User: A glutamine on my target, a contact-dependent growth inhibition system immunity protein from Lacrimispora, meets two loops of a nanobody. What surrounds it?

Target: MDENKTIRVIYKLDYDKSNLNSGLVNWYNHLLDKKVDELDVVDVSKMIRQDILKEVAIDRAIDLFLSNPFDGEMQDGDLLTLLISINSNLIKNRKKCEDLSNAITELESSYLNFDWPDNQSKVLFKENLITFKQNINS

Starting nanobody: EVQLVESGGGLVQPGGSLRLSCAASGYTSSINATGWYRQAPGKGREFVAAIDRDDDTDYADSVKGRFTISRDNSKNTVYLQMNSLRAEDTAVYYCAALRLSGGPYAYWGQGTQVTVSS

Computed backbone of the complex, before any changes:
């Protein structure tokens, strides 16, 4: 029952009624009709940049990373780039921190098996894994 | 609480230019978008332009190509550069700020008069 509720219902939010006629407002009103597990990588990236339900977006971004570490808003690996940009003390779930640490340890070797579009993307992903591991272990 | 103060209005000839400023003060850290609206005598308020935190912009069709919205985060100020002004641009121009974090809230300035005299 609660897991089937929309963001609007769970967080007791209202649609924007201003009719500001902007893409941001239209996206926000559509976002409110989604369930948390329907938030994709584009949604969570925008939520974090716009500071809209940022803690919800970070928690969902972790689940998306654990499901597909190579996911991205614009290009493969952008989700990891997003996660290293946030303050690690905002990752409040200790179980997810453990899952992240285990996933990163496995990825340190397995990332080479992904079909990277170029070597620069592959090198950047590895560097970001190292950074993320340091962030979550500090 | 957010306070918005518009400035830069005035009297200008057709074809002229003005730059409006909207300075924000108070709790400004989670403003998601700032926009300009205008109201001519005897008419309803209409959207002019808006800019969000990602610098994405929107314009009313009537002002595209003539007006440019921009932001200076170091001054908490949003600007509306108005070029090629026409008599129909005569209105009170209002700044509005929208906060979406935790739910939509809108803040309005008091307005600044723009008069384009033929």

Expert: The structures and every effect on binding are computational predictions, not measurements. That glutamine, target Q50, hydrogen-bonds with binder N32 in CDR1 and R53 and D54 in CDR2. CDR3 lies against target L24, Y28 and I52, while framework Y37 and F47 cover target L20.

User: Does N32D, D52E, G102N gain or lose affinity against the parent, the best design so far?

Expert: N32 bonds to target Q50's backbone, D52 in CDR2 grazes target L24 and Q50, and G102 in CDR3 grazes target L13. Predicted affinity is about conserved, and the parent stays. E52 reaches target K46 and L24, but binder D58 loses contacts, so the changes may cancel.

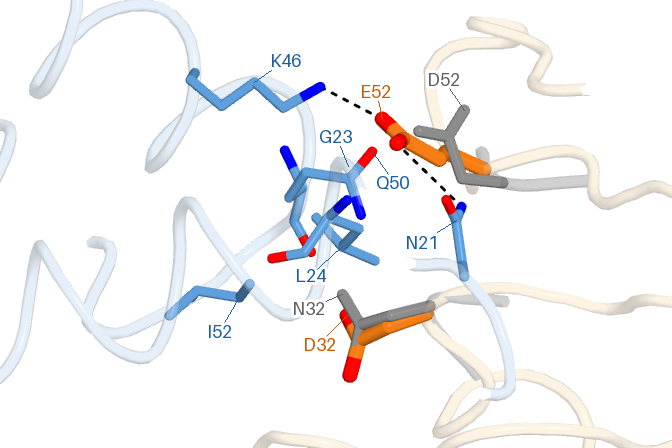
D52E and N32D, old side chains gray and new orange, with target L24, K46 and Q50 in blue. Here and below, any dashes link polar atoms that lie close in one sampled model; the text follows the consensus of the predictions, so the two can differ.

User: What affinity change is expected for D58Y, L100N, S101A?

Expert: D58 in CDR2 contacts target S22 and G23. In CDR3, L100 rests on target L24, Y28 and I52, and S101 brushes target D51. A large decrease is expected, with no reliable pose. A polar amide may suit that hydrophobic patch poorly, though no substitution is isolated.

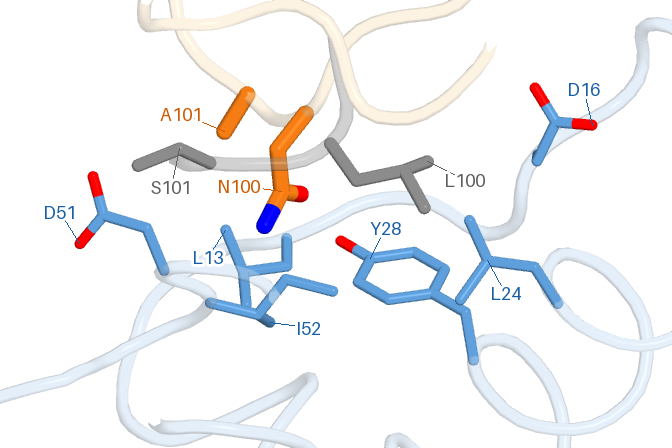
L100N and S101A overlaid on the parent's pose, near target L24, Y28 and I52.

User: Does D52M, L98F, L100M reduce binding?

Expert: D52 skims target L24 and Q50, L98 in CDR3 meets target D16 and L20, and L100 covers the hydrophobic patch. Yes, predicted binding falls sharply. No dependable pose emerges to explain why, but hydrophobicity alone seems insufficient.

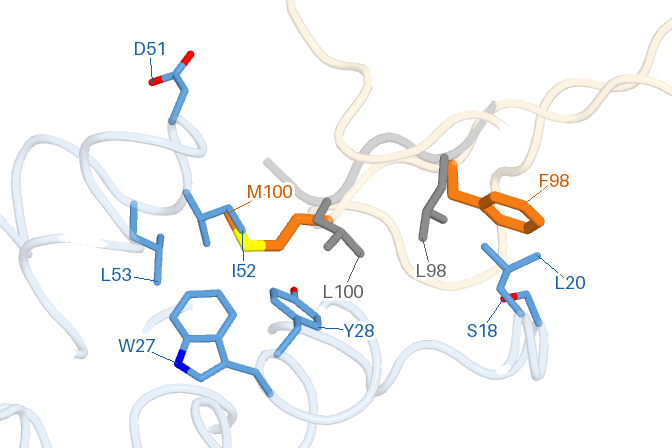
L100M and L98F overlaid on the parent's pose, near target L20, Y28 and I52.

User: Is R53K, D54E, R99D expected to enhance or reduce affinity?

Expert: R53 and D54 bond to target Q50, D54 also pairs with target R49, and R99 in CDR3 has no lasting contact. It is expected to enhance affinity and becomes the parent. K53 and E54 preserve those bonds, E54 also leans on target Q50, and binder D52 gains a bond to it. Glutamate's extra reach may help, but the three substitutions share the credit.

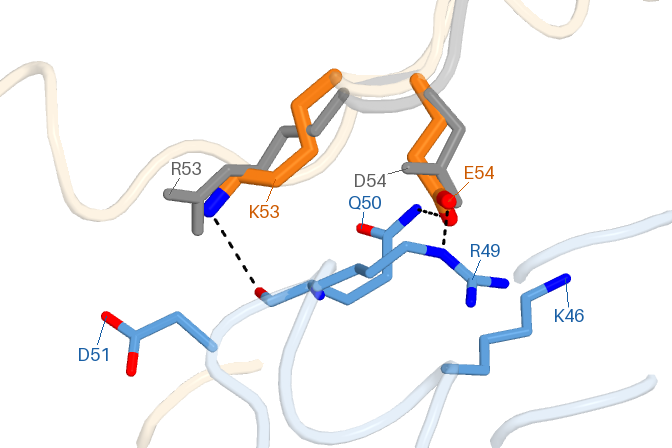
D54E and R53K beside target R49 and Q50.

User: Does N32Q, E54L, D58L gain or lose affinity?

Expert: N32 contacts target Q50 and I52, E54 holds target R49 and Q50, and D58 bonds to target S22. It is predicted to lose heavily, and cannot be placed reliably. Leucine side chains make neither salt bridges nor hydrogen bonds, a plausible cost here.

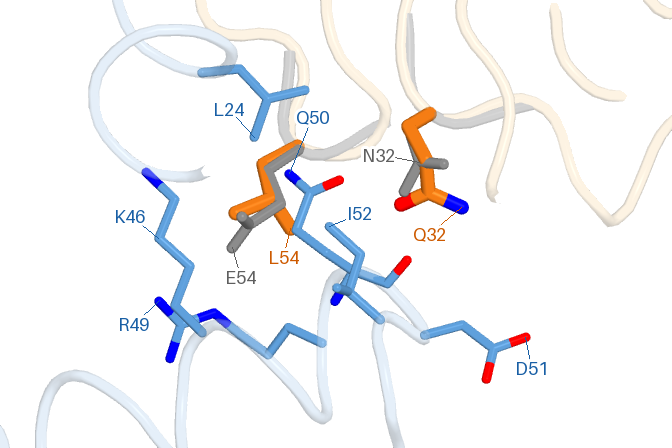
E54L and N32Q overlaid on the parent's pose, near target R49, Q50 and I52.

User: What change is expected for I51Y, D52E, L100V?

Expert: Binder I51 in CDR2 grazes target N21, D52 bonds to target Q50, and L100 spans target D16 and the hydrophobic patch. A large decrease in affinity is expected. The binder shifts, and although E52 pairs with target K46, V100 retains only target I52. Valine may be too short for the patch.

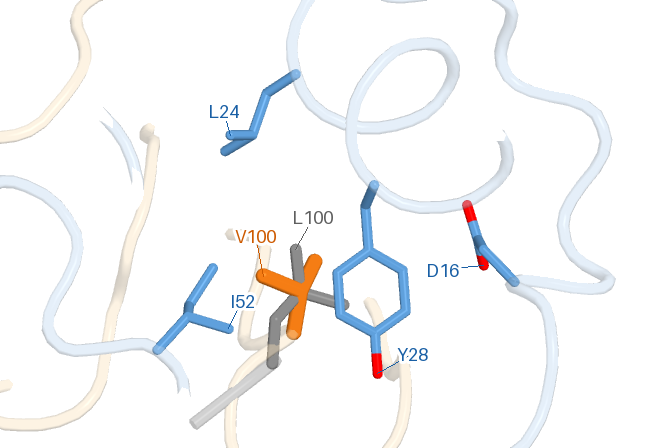
L100V among target D16, L24, Y28 and I52.

User: Does P104Y reduce binding?

Expert: P104 in CDR3 sits against target D14, D16 and Y28. Yes, modelled binding drops greatly. The tyrosine touches target D16 and S18 but misses D14 and Y28, suggesting that in this parent its ring cannot settle where proline does.

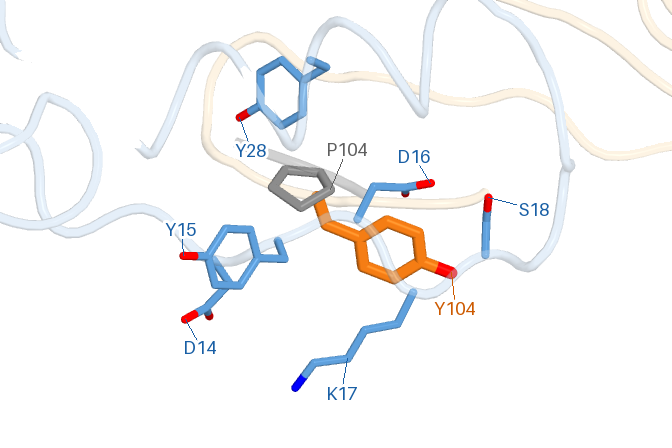
P104Y with target D14, D16, S18 and Y28.

User: Should N32H, A97F, S101V enhance or reduce affinity?

Expert: N32 bonds to target Q50's backbone and side chain, A97 in CDR3 grazes target L20, and S101 grazes target D51. It is expected to be strongly reducing. H32 bonds to target D51's backbone instead, and both H32 and V101 meet target I52, which binder L100 loses. Giving up the glutamine and crowding the patch may both hurt.

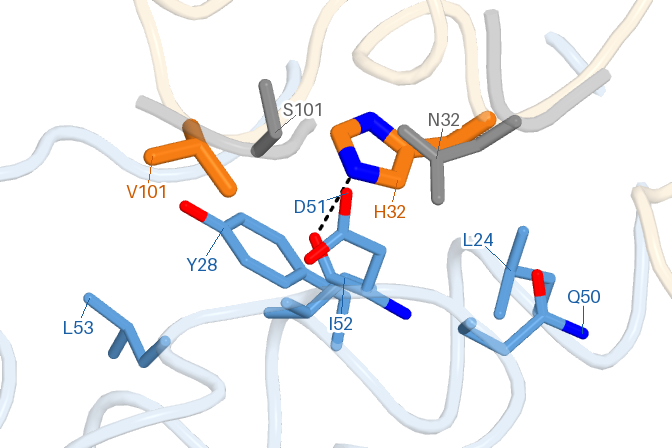
N32H and S101V near target Q50, D51 and I52.

User: Does A33S, K53R, D56E gain or lose affinity?

Expert: A33 in CDR1 lightly touches target L20, N21 and L24, K53 bonds to target Q50's backbone, and D56 in CDR2 skims target N21. It loses predicted affinity. S33 bonds to target N21, but R53 lacks the backbone bond and binder A50 leaves target L20. Arginine makes that bond in the starting design, so the loss probably depends on context.

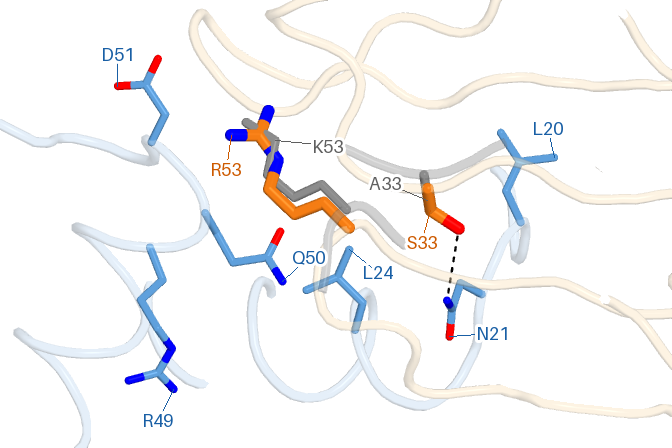
K53R and A33S with target L20, N21 and Q50.

User: What change is expected for A106L?

Expert: A106 in CDR3 makes no persistent contact. An increase in affinity is expected, and this becomes the parent. L106 reaches target S18, although binder N32 and P104 slip off target I52 and Y28 respectively. The longer side chain probably covers loop surface that alanine cannot reach.

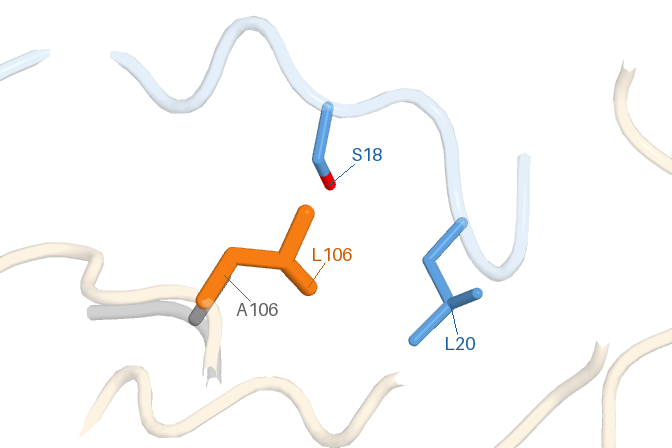
A106L beside target S18 and L20.

User: Does A33D, K53R, L100I reduce binding?

Expert: A33 grazes target L20, N21 and L24, K53 holds target Q50, and L100 covers target D16 and the patch. Yes, predicted binding falls steeply. D33 bonds to target S22, R53 keeps target Q50, and I100 keeps the patch without D16. Binder A50 and D56 lose contacts around target L20 and N21, though these hardly explain so large a drop.

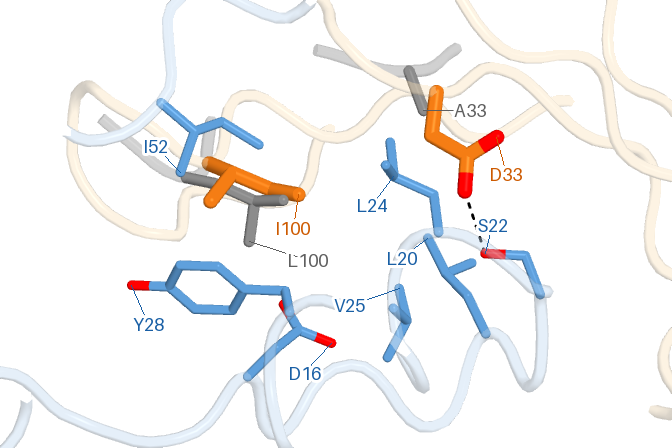
L100I and A33D near target S22, L24, Y28 and I52.

User: Is A33D, L100I, P104Y expected to enhance or reduce affinity?

Expert: A33 and L100 begin as in the previous step, and P104 touches target D14 and D16. It is expected to be enhancing and becomes the parent. In a shifted pose, D33 bonds to target S22, I100 covers the patch, and Y104 bonds to target D16 while lying against target Y28. Each substitution appears in an earlier losing step, so they seem to depend on their neighbours, perhaps because the shift lets tyrosine reach the target's aromatic ring.

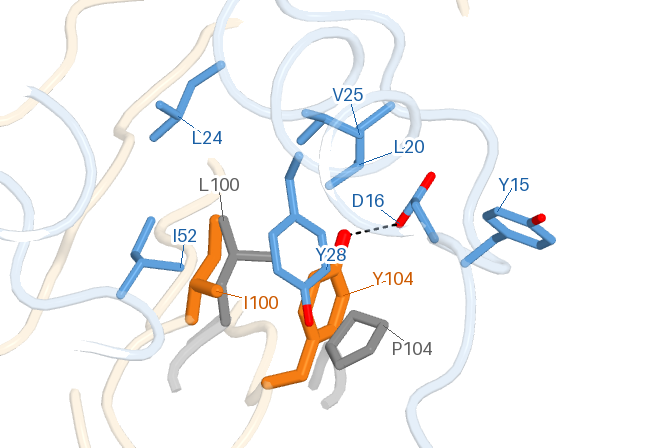
L100I and P104Y with target D16, L24, Y28 and I52.

User: Does D33G, I100R, Y104R gain or lose affinity?

Expert: D33 contacts target S22 and L24, I100 the patch, and Y104 target D16 and Y28. A large loss is predicted, without a trustworthy pose. Burying charge against hydrophobic surface is probably costly, and glycine has no side chain to bond with.

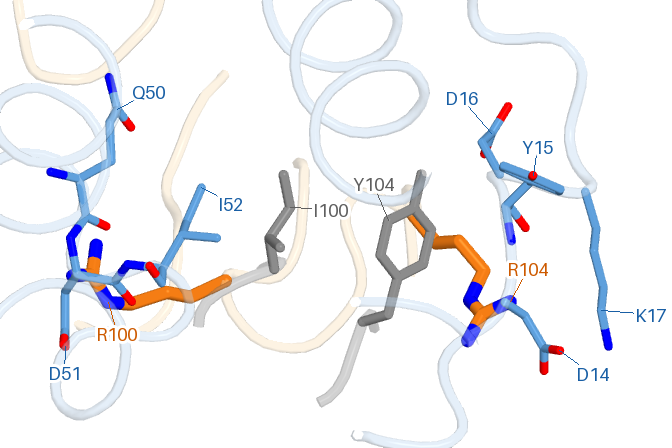
Y104R and I100R overlaid on the parent's pose, near target D16, D51 and I52.

User: What change is expected for N32Y, I100R, Y104L?

Expert: N32 bonds to target Q50, I100 fills the patch, and Y104 bonds to target D16. A large decrease in affinity is expected, and the pose is uncertain. Arginine at the patch is again a suspect, as is replacing two hydrogen-bonding residues.

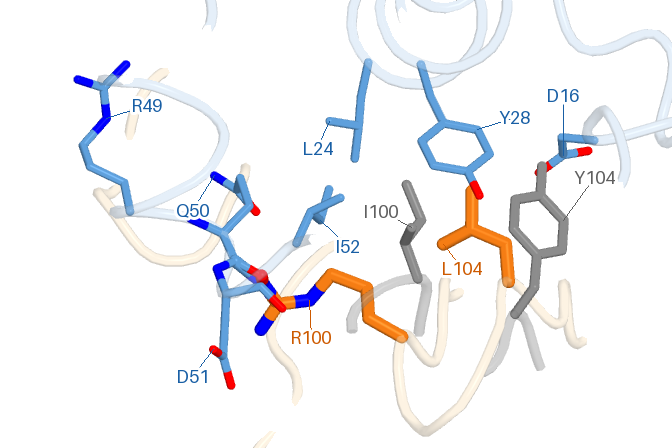
Y104L and I100R near target D16, L24, Y28 and I52.

User: Does D33I, E54D, S101P reduce binding?

Expert: D33 bonds to target S22, E54 holds target R49 and Q50, and S101 now bonds to the backbone of target Q50 and D51. Yes, computed binding is far weaker. D54 keeps the salt bridge, but I33 and P101 lose their predecessors' bonds, and binder N32 and D52 also lose bonds to target Q50. The polar network appears to unravel.

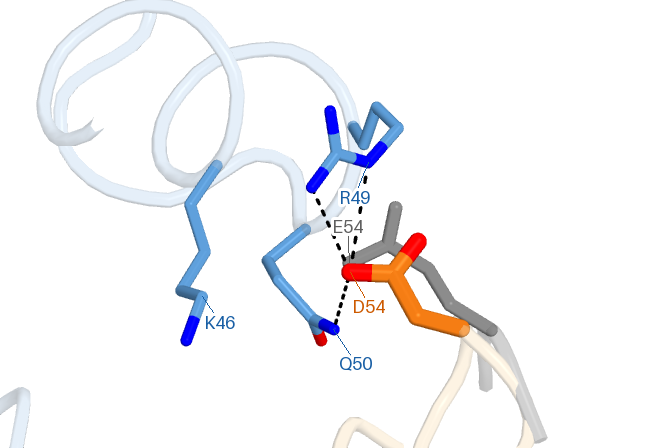
E54D beside target K46, R49 and Q50.

User: Should I100F, S101T, Y104L enhance or reduce affinity?

Expert: I100 covers the patch, S101 holds the target backbone, and Y104 meets target D16 and Y28. It is expected to reduce affinity greatly. F100 still covers the patch, but T101 disengages and L104 merely rests on target D16. The missing hydrogen bonds may matter more than the added ring.

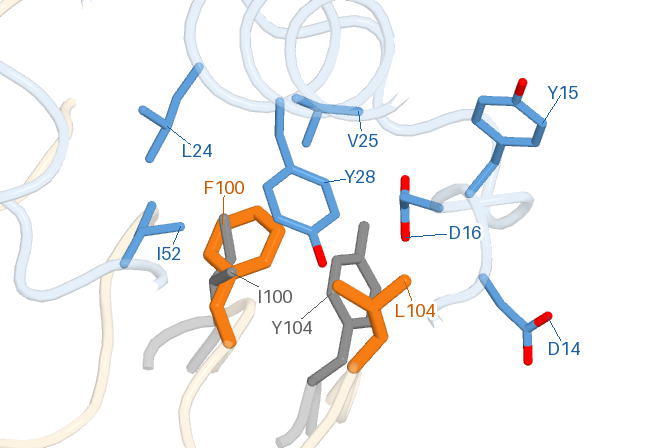
I100F and Y104L with target D16, L24, Y28 and I52.

User: Does L98R gain or lose affinity?

Expert: L98 now only brushes target L20 and V25. It is predicted to lose a great deal. R98 gains a salt bridge to target D16 and a bond to target S18, but I100 leaves target L24 and S101 loses its bonds to the target backbone. The new attractions seem to pull CDR3 away from more valuable contacts.

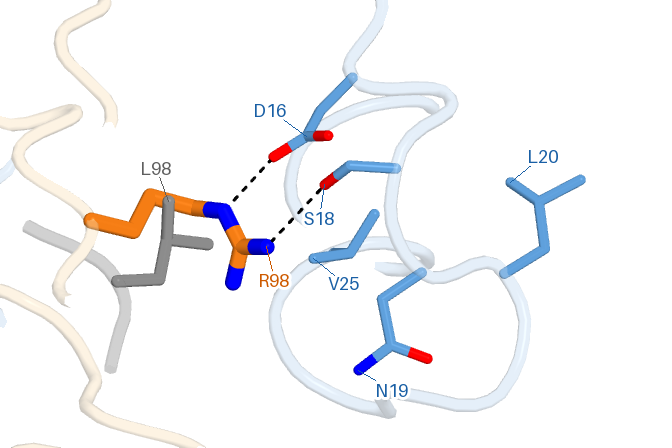
L98R near target D16, S18 and V25.

User: Which design comes out best overall?

Expert: The one carrying R53K, D54E and R99D, then A106L, then A33D, L100I and P104Y. Its predicted binding is far better than the starting design's, with a confidently modelled interface.

Its sequence: EVQLVESGGGLVQPGGSLRLSCAASGYTSSINDTGWYRQAPGKGREFVAAIDKEDDTDYADSVKGRFTISRDNSKNTVYLQMNSLRAEDTAVYYCAALDISGGYYLYWGQGTQVTVSS

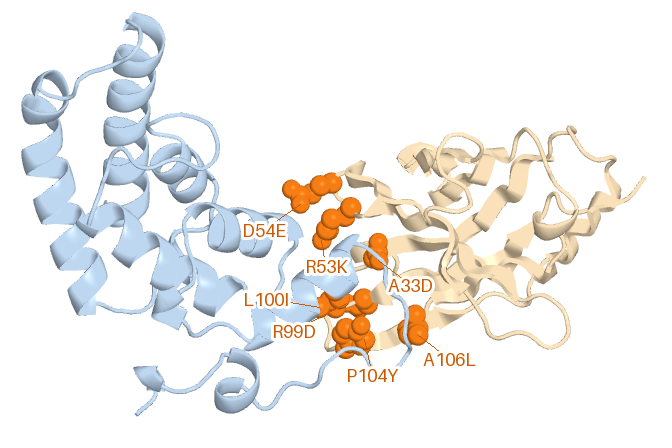
The whole final complex, target pale blue and binder pale orange, with side chains that differ from the start as orange spheres.

User: What does this target want from a binder?

Expert: The predictions favor a polar network around target Q50, supplied by binder N32, D52, K53, E54 and S101, with the acid at 54 pairing with target R49. Beside it, they favor leucine or isoleucine at binder position 100, over target L24, Y28 and I52.

Along the target's loop, binder D33 and D58 meet target S22 and G23, while the bulky binder residues Y37, L106 and W108 surround target L20. Tyrosine at 104, bridging target D16 and Y28, is favored alongside D33, I100 and L106, but not as a lone substitution in the earlier parent.

The predictions argue against arginine at 98. Less firmly, because these substitutions come in groups, they also disfavor short, polar or charged side chains at 100, larger ones at 32, leucine at 54, and replacing S101.